Interviewer: We have a nanobody designed against a histidine kinase from an Alphaproteobacteria bacterium.

The target sequence, possibly a single domain, is: MTKFLLSADNPKGWKLEDLLLQLQNDIVTKMARISADQRPEARIVFQNNIDIISMISECHRKAVESQKILESLGPSPGSTGAPRIGTDD

The starting nanobody is: QVQLQESGGGLVQAGSSLRLACAATGSNFRILLTGWYRQAPGKQRGMVAIILILGTTDYADSVKGRFTISRDNAKNTVYLQMNSLKPEDTATYYCHAIVSDRGLRRYQGDEYWGQGTQVTVSS

Predicted structure:
């Protein structure tokens, strides 16, 4: 199974907030290629991508909030390490 | 509704610089993406530069290193600094924005375009 996110099992993975930004940038680049296409089907796809960008922005806000909360907590009870989600530890 | 107003175009000689500005006005919106597109006669409109809400930028290969997009969030204004202008940069430059509502429709985006500003670069 392919893992994308940074974890103990995937130390070269992405922080969630960074992956969301990269995905959004890729979508925007793709949208630029069809922005002038006036065919009705292309306009539907374009609008769907606009909506997806809006949704990713909301996901990113949540991911940043979660990372800030984790950074404020310190190590879990019974743990010997720092929180690892969304940081480069 | 959102309105986009471009300014800063004109006629310049090759090698010169221009700075375009695009001011966004309206109420209760959040800009997710803004950018500049250009269209020369007989060509399709193409992306020049874009900037996302969190500051990520992208450029067309033909303008990398010469053009810089920037944003003033307090003024809801995006700028395109165009340096080392070439005759092939001659086009109508359009401001483009994708926005969302800050309220119940925050998961839906809308697209807006400016009316365009002409940039002409003579050799």
């Amino acid at each position: 199974m392919t893992k994308f996110l940074l974890s103990a099992d995937n130390p070269k993975g992405w922080k969630l907030e960074d992956l969301l930004l990269q995905l959004q940038n890729d979508i925007v680049t793709k949208m630029a290629r069809i922005s002038a296409d006036q065919r009705p089907e292309a306009r539907i796809v374009f609008q769907n991508n606009i909506d997806i960008i809006s949704m990713i922005s909301e996901c990113h806000r949540k991911a940043v909030e979660s990372q800030k909360i984790l950074e404020s907590l310190g190590p879990s009870p019974g743990s010997t390490g720092a929180p690892r989600i969304g940081t480069d530890d | 509704q959102v309105q986009l107003q471009e300014s800063g175009g004109g006629l310049v000689q090759a090698g010169s610089s221009l700075r375009l500005a695009c001011a966004a006005t309206g109420s209760n919106f959040r800009i997710l993406l803004t950018g500049w597109y250009r269209q020369a006669p007989g060509k399709q409109r193409g992306m020049v530069a874009i900037i996302l809400i969190l500051g990520t930028t992208d450029y067309a290969d033909s303008v990398k290193g010469r053009f810089t997009i920037s944003r003033d969030n307090a003024k809801n204004t995006v700028y395109l600094q165009m340096n080392s202008l070439k005759p092939e940069d001659t086009a109508t430059y359009y401001c483009h924005a994708i926005v969302s509502d800050r309220g119940l429709r925050r998961y839906q985006g809308d697209e807006y375009w400016g009316q365009g500003t002409q940039v002409t670069v003579s050799s």

How does it sit on the target?

Designer: It has no reliably predicted placement, so we cannot assign it contacts. Every structure and effect on binding discussed here comes from computation rather than experiment. Residues are numbered sequentially along each chain, not by an antibody scheme.

Interviewer: Call the best design at each point the parent. What does E111->D in its CDR3 do?

Designer: Predicted binding stays about the same. The change shortens an acidic side chain, and the nanobody still finds no definite position.

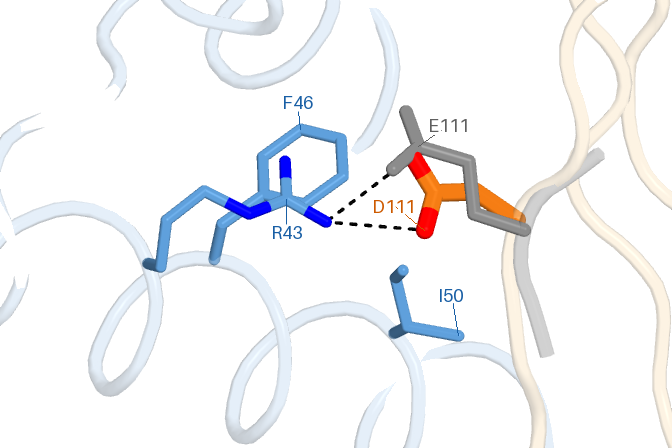
E111->D near target R43, F46 and I50, with the old side chain gray, the new one orange and target residues blue. Each close-up shows one of several predicted models, with close polar atoms joined by dashes; the text counts only contacts that most of the models share.

Interviewer: And D58->E in CDR2?

Designer: It is expected neither to help nor to hurt. The acid reaches one carbon farther, but the placement remains uncertain.

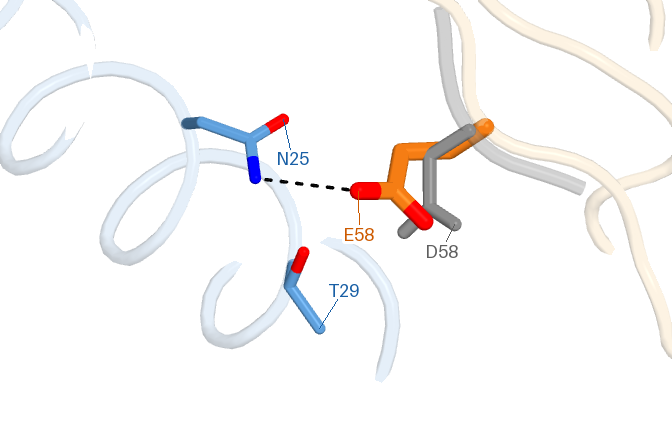
D58->E with target N25 and T29.

Interviewer: What about D110->A in CDR3?

Designer: That is also predicted to be neutral. Removing this negative charge does not settle the pose, and the starting design remains the parent.

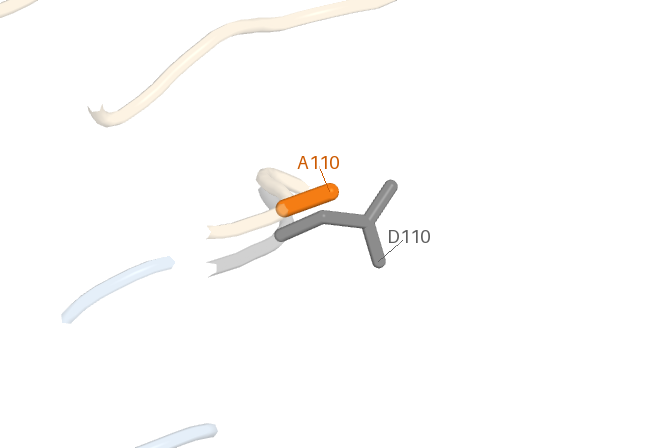
D110->A, with no target residue near enough to show.

Interviewer: Suppose CDR3 takes I98->V and E111->L together.

Designer: The pair is predicted to destabilize the complex. One change trims a hydrophobic side chain and the other removes a charge, but without a dependable pose, contacts cannot explain the loss.

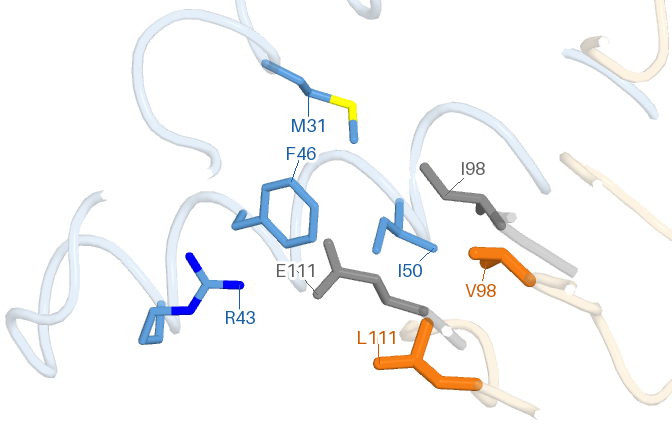
E111->L and I98->V with target M31, R43, F46 and I50.

Interviewer: How about S100->L with G109->A, in the same loop?

Designer: This mutant is expected to help, and it becomes the parent. A defined pose appears against a helical surface of the target. Binder L100 rests on target S57, while binder A109 lies against target I53 and S54 and makes a backbone hydrogen bond with S54. Leucine adds nonpolar surface and alanine restricts the backbone more than glycine, so either could be responsible.

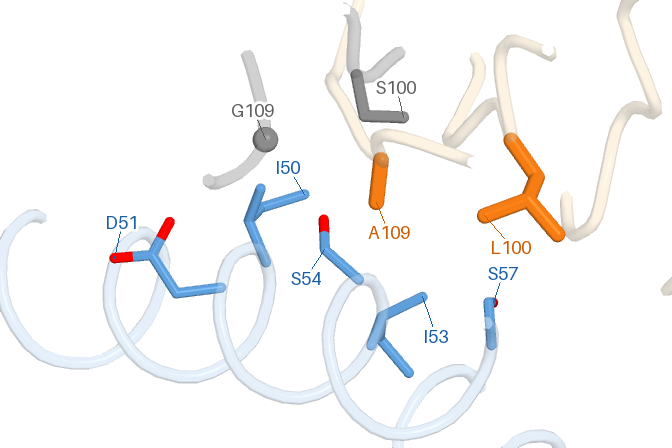
G109->A and S100->L with target I50, D51, I53, S54 and S57.

Interviewer: What happens with L33->I in CDR1, L52->I in CDR2, and I98->R and L100->G in CDR3?

Designer: They are predicted to destabilize the complex severely, and the pose is lost. In the parent, L33 meets target V28, L52 grazes target N25 and T29, and I98 sits against target M31 and F46. Arginine would bring a charge to that hydrophobic patch, and glycine removes the side chain resting on target S57. Both are plausible causes, though neither is isolated.

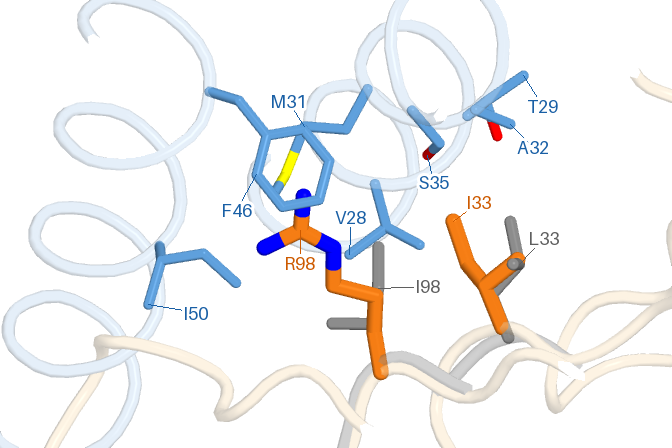
I98->R and L33->I, overlaid on the parent's pose, with target V28, T29, M31, A32, S35, F46 and I50.

Interviewer: And R106->L alone, in CDR3?

Designer: No real change in binding is expected, so the parent stays. The arginine only brushes target E58, whereas leucine packs against it. The closer fit may simply offset the lost attraction between opposite charges.

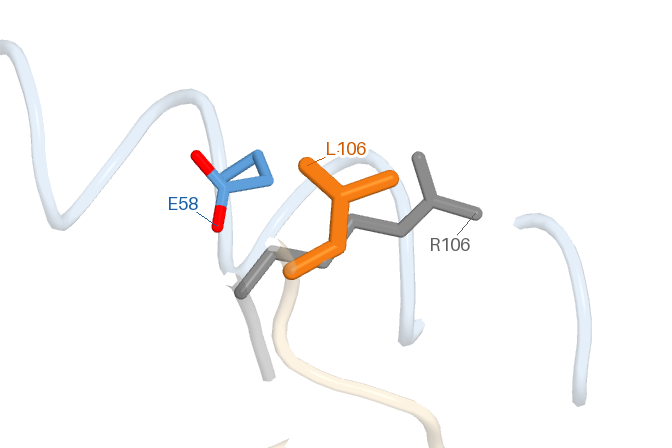
R106->L with target E58.

Interviewer: Take L52->R in CDR2 with Y107->G in CDR3.

Designer: That combination is expected to hurt. Binder R52 makes firmer contact with target T29 than leucine does, but the tyrosine's packing on target S57 disappears, leaving glycine to skim target S54, S57 and R61. Binder A109 also stops packing on S54. The loss of CDR3 packing may be the cost, although the arginine could contribute.

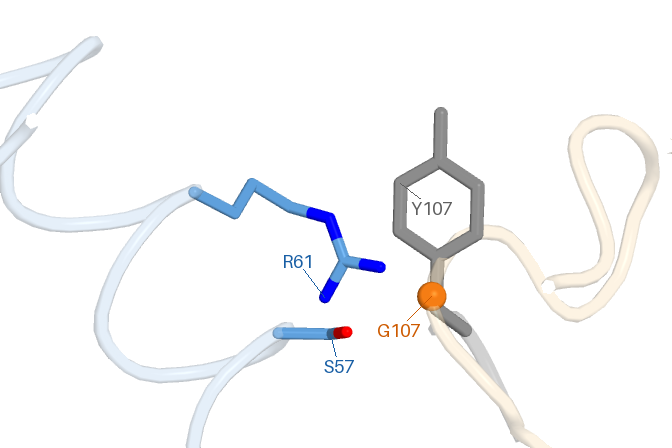
Y107->G with target S57 and R61.

Interviewer: What of L33->S in CDR1 with Q108->S in CDR3?

Designer: Predicted stability is about level with the parent, which we keep. Binder S33 retains only a light touch on target V28, position 108 is marginal to target S54 either way, and binder A109 loses its packing there. Those losses appear tolerable in this background.

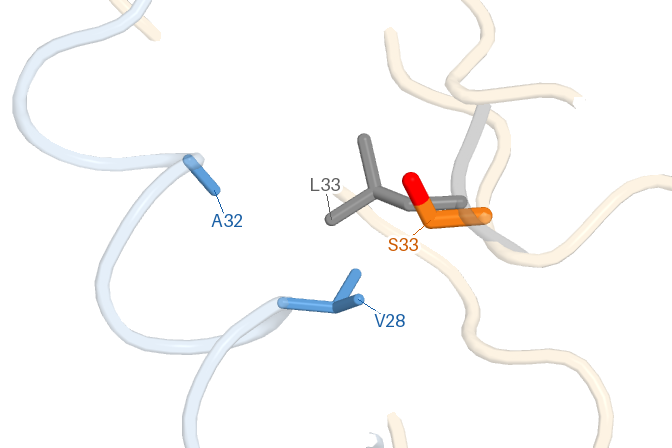
L33->S with target V28 and A32.

Interviewer: What does L52->T do by itself?

Designer: It is predicted to stabilize the complex greatly, and this mutant is the new parent. Where leucine hardly reaches target N25 and T29, threonine packs against N25 and hydrogen-bonds to it. Binder L54 gains packing on target Q22 and N25, and framework M47 on target R33, though binder A109 loses its packing on target S54. A small side chain with a hydroxyl probably suits the asparagine's amide and lets this face settle closer.

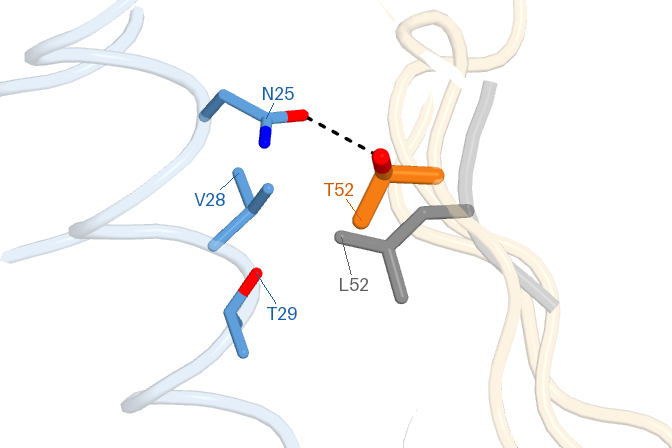
L52->T with target N25, V28 and T29.

Interviewer: From there, how does T52->N with D110->Q fare?

Designer: It is expected to hurt. Binder N52 keeps both interactions with target N25 and adds a hydrogen bond to target T29, and binder A109 gains packing on target I50. However, binder T56 loses its hydrogen bond to N25, and L54 comes away from target Q22. Position 110 only grazes I50 before and after. Asparagine may disturb its CDR2 neighbours, though I cannot exclude an effect of the glutamine.

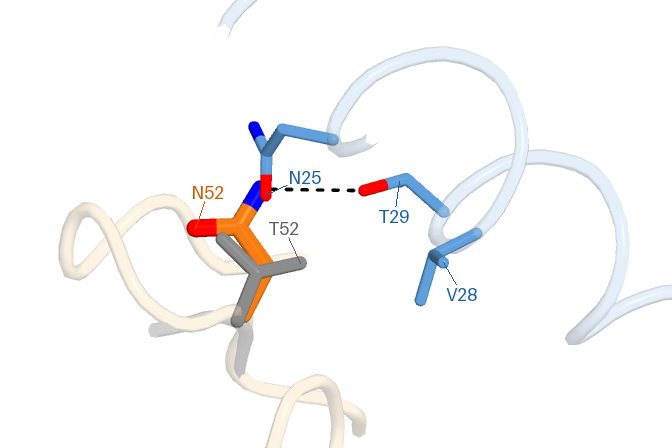
T52->N with target N25, V28 and T29.

Interviewer: Consider R30->T and L33->I in CDR1, plus R106->L and Y107->L in CDR3.

Designer: Together they are predicted to stabilize the complex, and all four pass into the parent. Binder L107 keeps the tyrosine's packing on target S57 and R61 and adds both packing and a backbone hydrogen bond with target E58. Binder L106 also closes onto E58. Leucines can suit such a site because glutamate and arginine have nonpolar stems beneath their charged tips.

In CDR1, position 30 has no consistent contact either way, and I33 keeps target V28 but gives up A32. Binder I98 trades target V28 for I50. Since R106->L alone is neutral in an earlier parent, Y107->L is a tempting explanation, but no mutant separates it out.

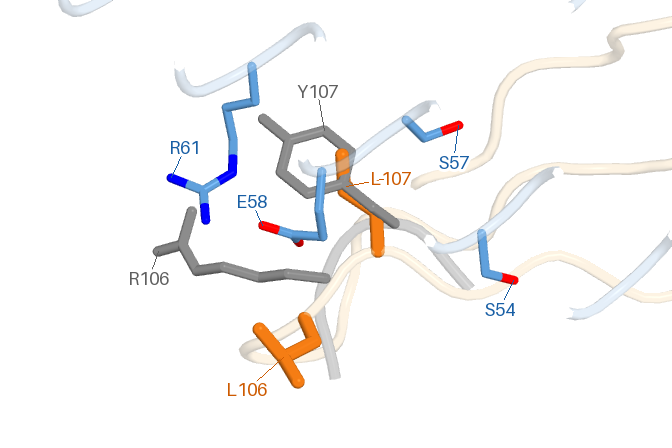
Y107->L and R106->L with target S54, S57, E58 and R61.

Interviewer: What about the neighbouring R105->G?

Designer: It leaves predicted binding essentially unchanged and is not kept. Either residue scarcely meets target E58, and binder L106 loses its packing there at no evident cost.

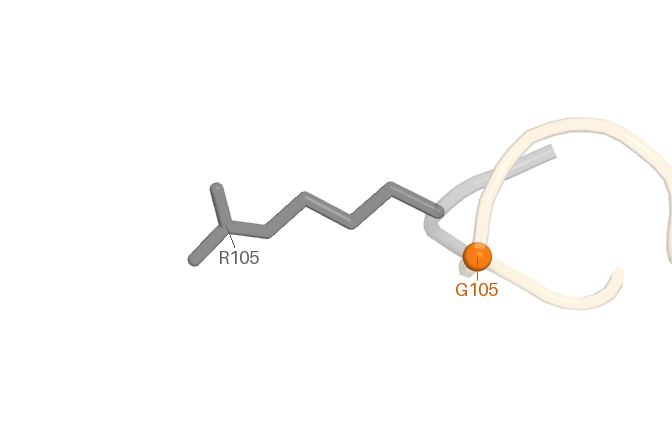
R105->G, with no target residue close enough to show.

Interviewer: And D58->E on this parent?

Designer: Again it is expected to make little difference, so aspartate stays. Both acids form a salt bridge with target R33. Glutamate adds packing on target T29, while framework M47 loses target A32. The charge pair seems to accommodate either length.

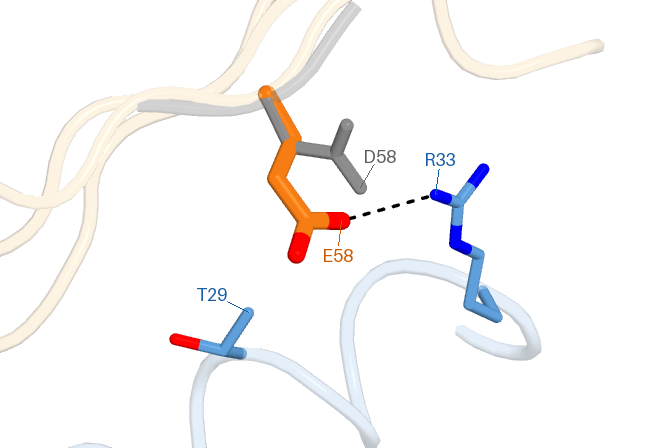
D58->E with target T29 and R33.

Interviewer: How about L54->P in CDR2 with L100->W, L106->I and D110->H in CDR3?

Designer: A large destabilization is predicted, with no trustworthy pose left. In the parent, L54 lies on target Q22 and N25, L100 on target S57 and L106 on target E58, while D110 just brushes target I50. Proline could distort CDR2, or tryptophan could crowd the helix, but the effects cannot be separated.

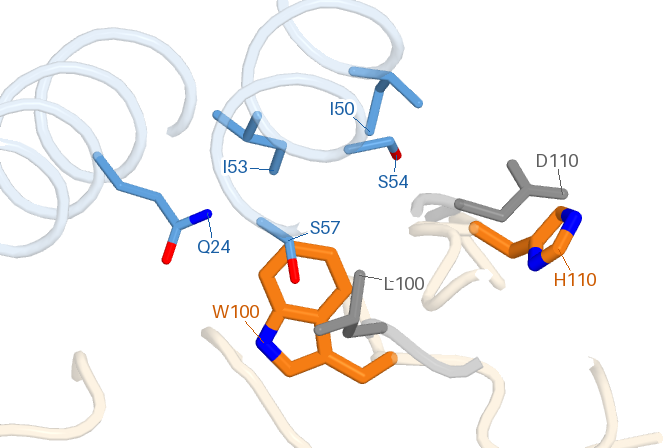
L100->W and D110->H with target Q24, I50, I53, S54 and S57.

Interviewer: What follows from I98->T and L106->F?

Designer: They are expected to hurt badly, and the placement becomes uncertain. The parent's I98 fits against target M31, F46 and I50, a hydrophobic patch that probably suits a smaller, polar threonine poorly. Phenylalanine might also be too bulky where leucine meets target E58.

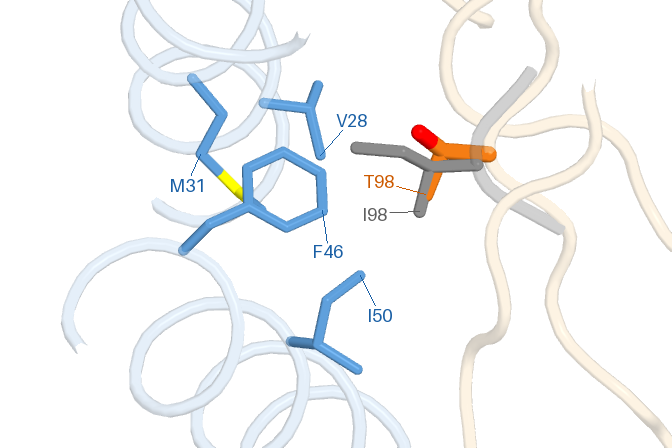
I98->T, overlaid on the parent's pose, with target V28, M31, F46 and I50.

Interviewer: And T52->L and T56->H in CDR2, with L100->S and D110->W in CDR3?

Designer: This mutant is predicted to destabilize the complex sharply, and it has no settled pose. It replaces both threonines that hydrogen-bond to target N25, shrinks the side chain on target S57 and adds bulk near target I50. Undoing L52->T probably accounts for part of the loss.

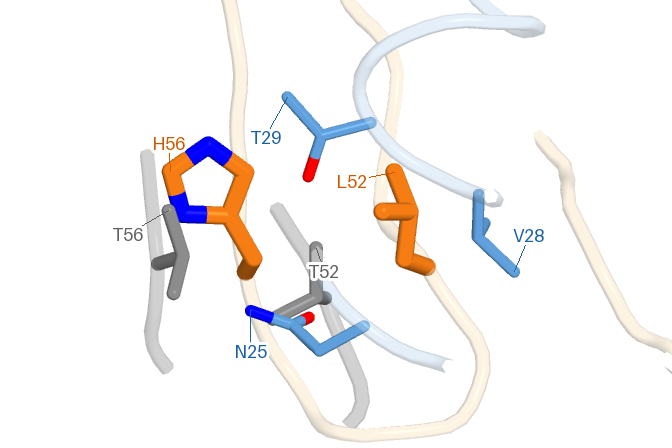
T52->L and T56->H with target N25, V28 and T29.

Interviewer: Which design comes out best overall?

Designer: The one carrying R30->T, L33->I, L52->T, S100->L, R106->L, Y107->L and G109->A. It is predicted to bind far better than the start, with a confidently modelled interface.

Its sequence is: QVQLQESGGGLVQAGSSLRLACAATGSNFTILITGWYRQAPGKQRGMVAIITILGTTDYADSVKGRFTISRDNAKNTVYLQMNSLKPEDTATYYCHAIVLDRGLRLLQADEYWGQGTQVTVSS

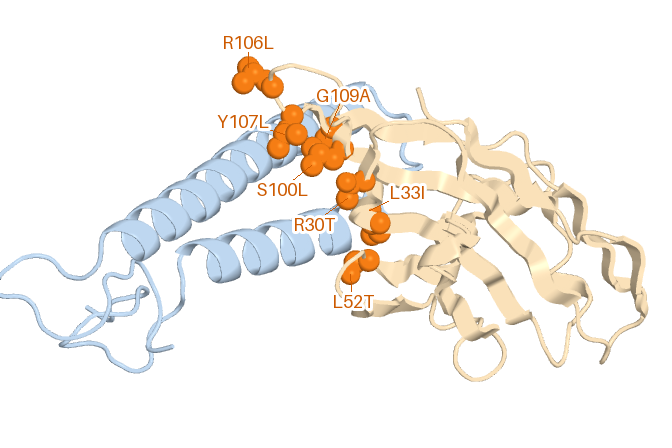
The whole final complex, with the target pale blue, the binder pale orange and side chains that differ from the start as orange spheres.

Interviewer: So what does this target want from a binder?

Designer: The predictions favor small polar side chains beside target N25, where binder T52 and T56 form hydrogen bonds and L54 packs alongside. Threonine at 52 has the clearest individual support. An acid of either length at binder position 58 pairs with target R33.

In CDR3 they favor aliphatic side chains: I98 on the target's M31, F46 and I50 patch, L100 on target S57, L107 across target S57, E58 and R61, and a small A109 against target I53. That evidence comes from grouped changes. Binder E111 adds a salt bridge with target R43.

Binder L32 and I33 cover target V28, and framework Y37, R45, M47 and W113 meet the target from A32 to A36, with Y37 supplying hydrogen bonds, though no mutant probes the framework. Binder positions 105 and 108 appear more forgiving.

The predictions argue against combinations that put charge or polarity at binder position 98, replace leucine at 100 with something tiny or very bulky, strip 107 to glycine, or place larger residues at 52.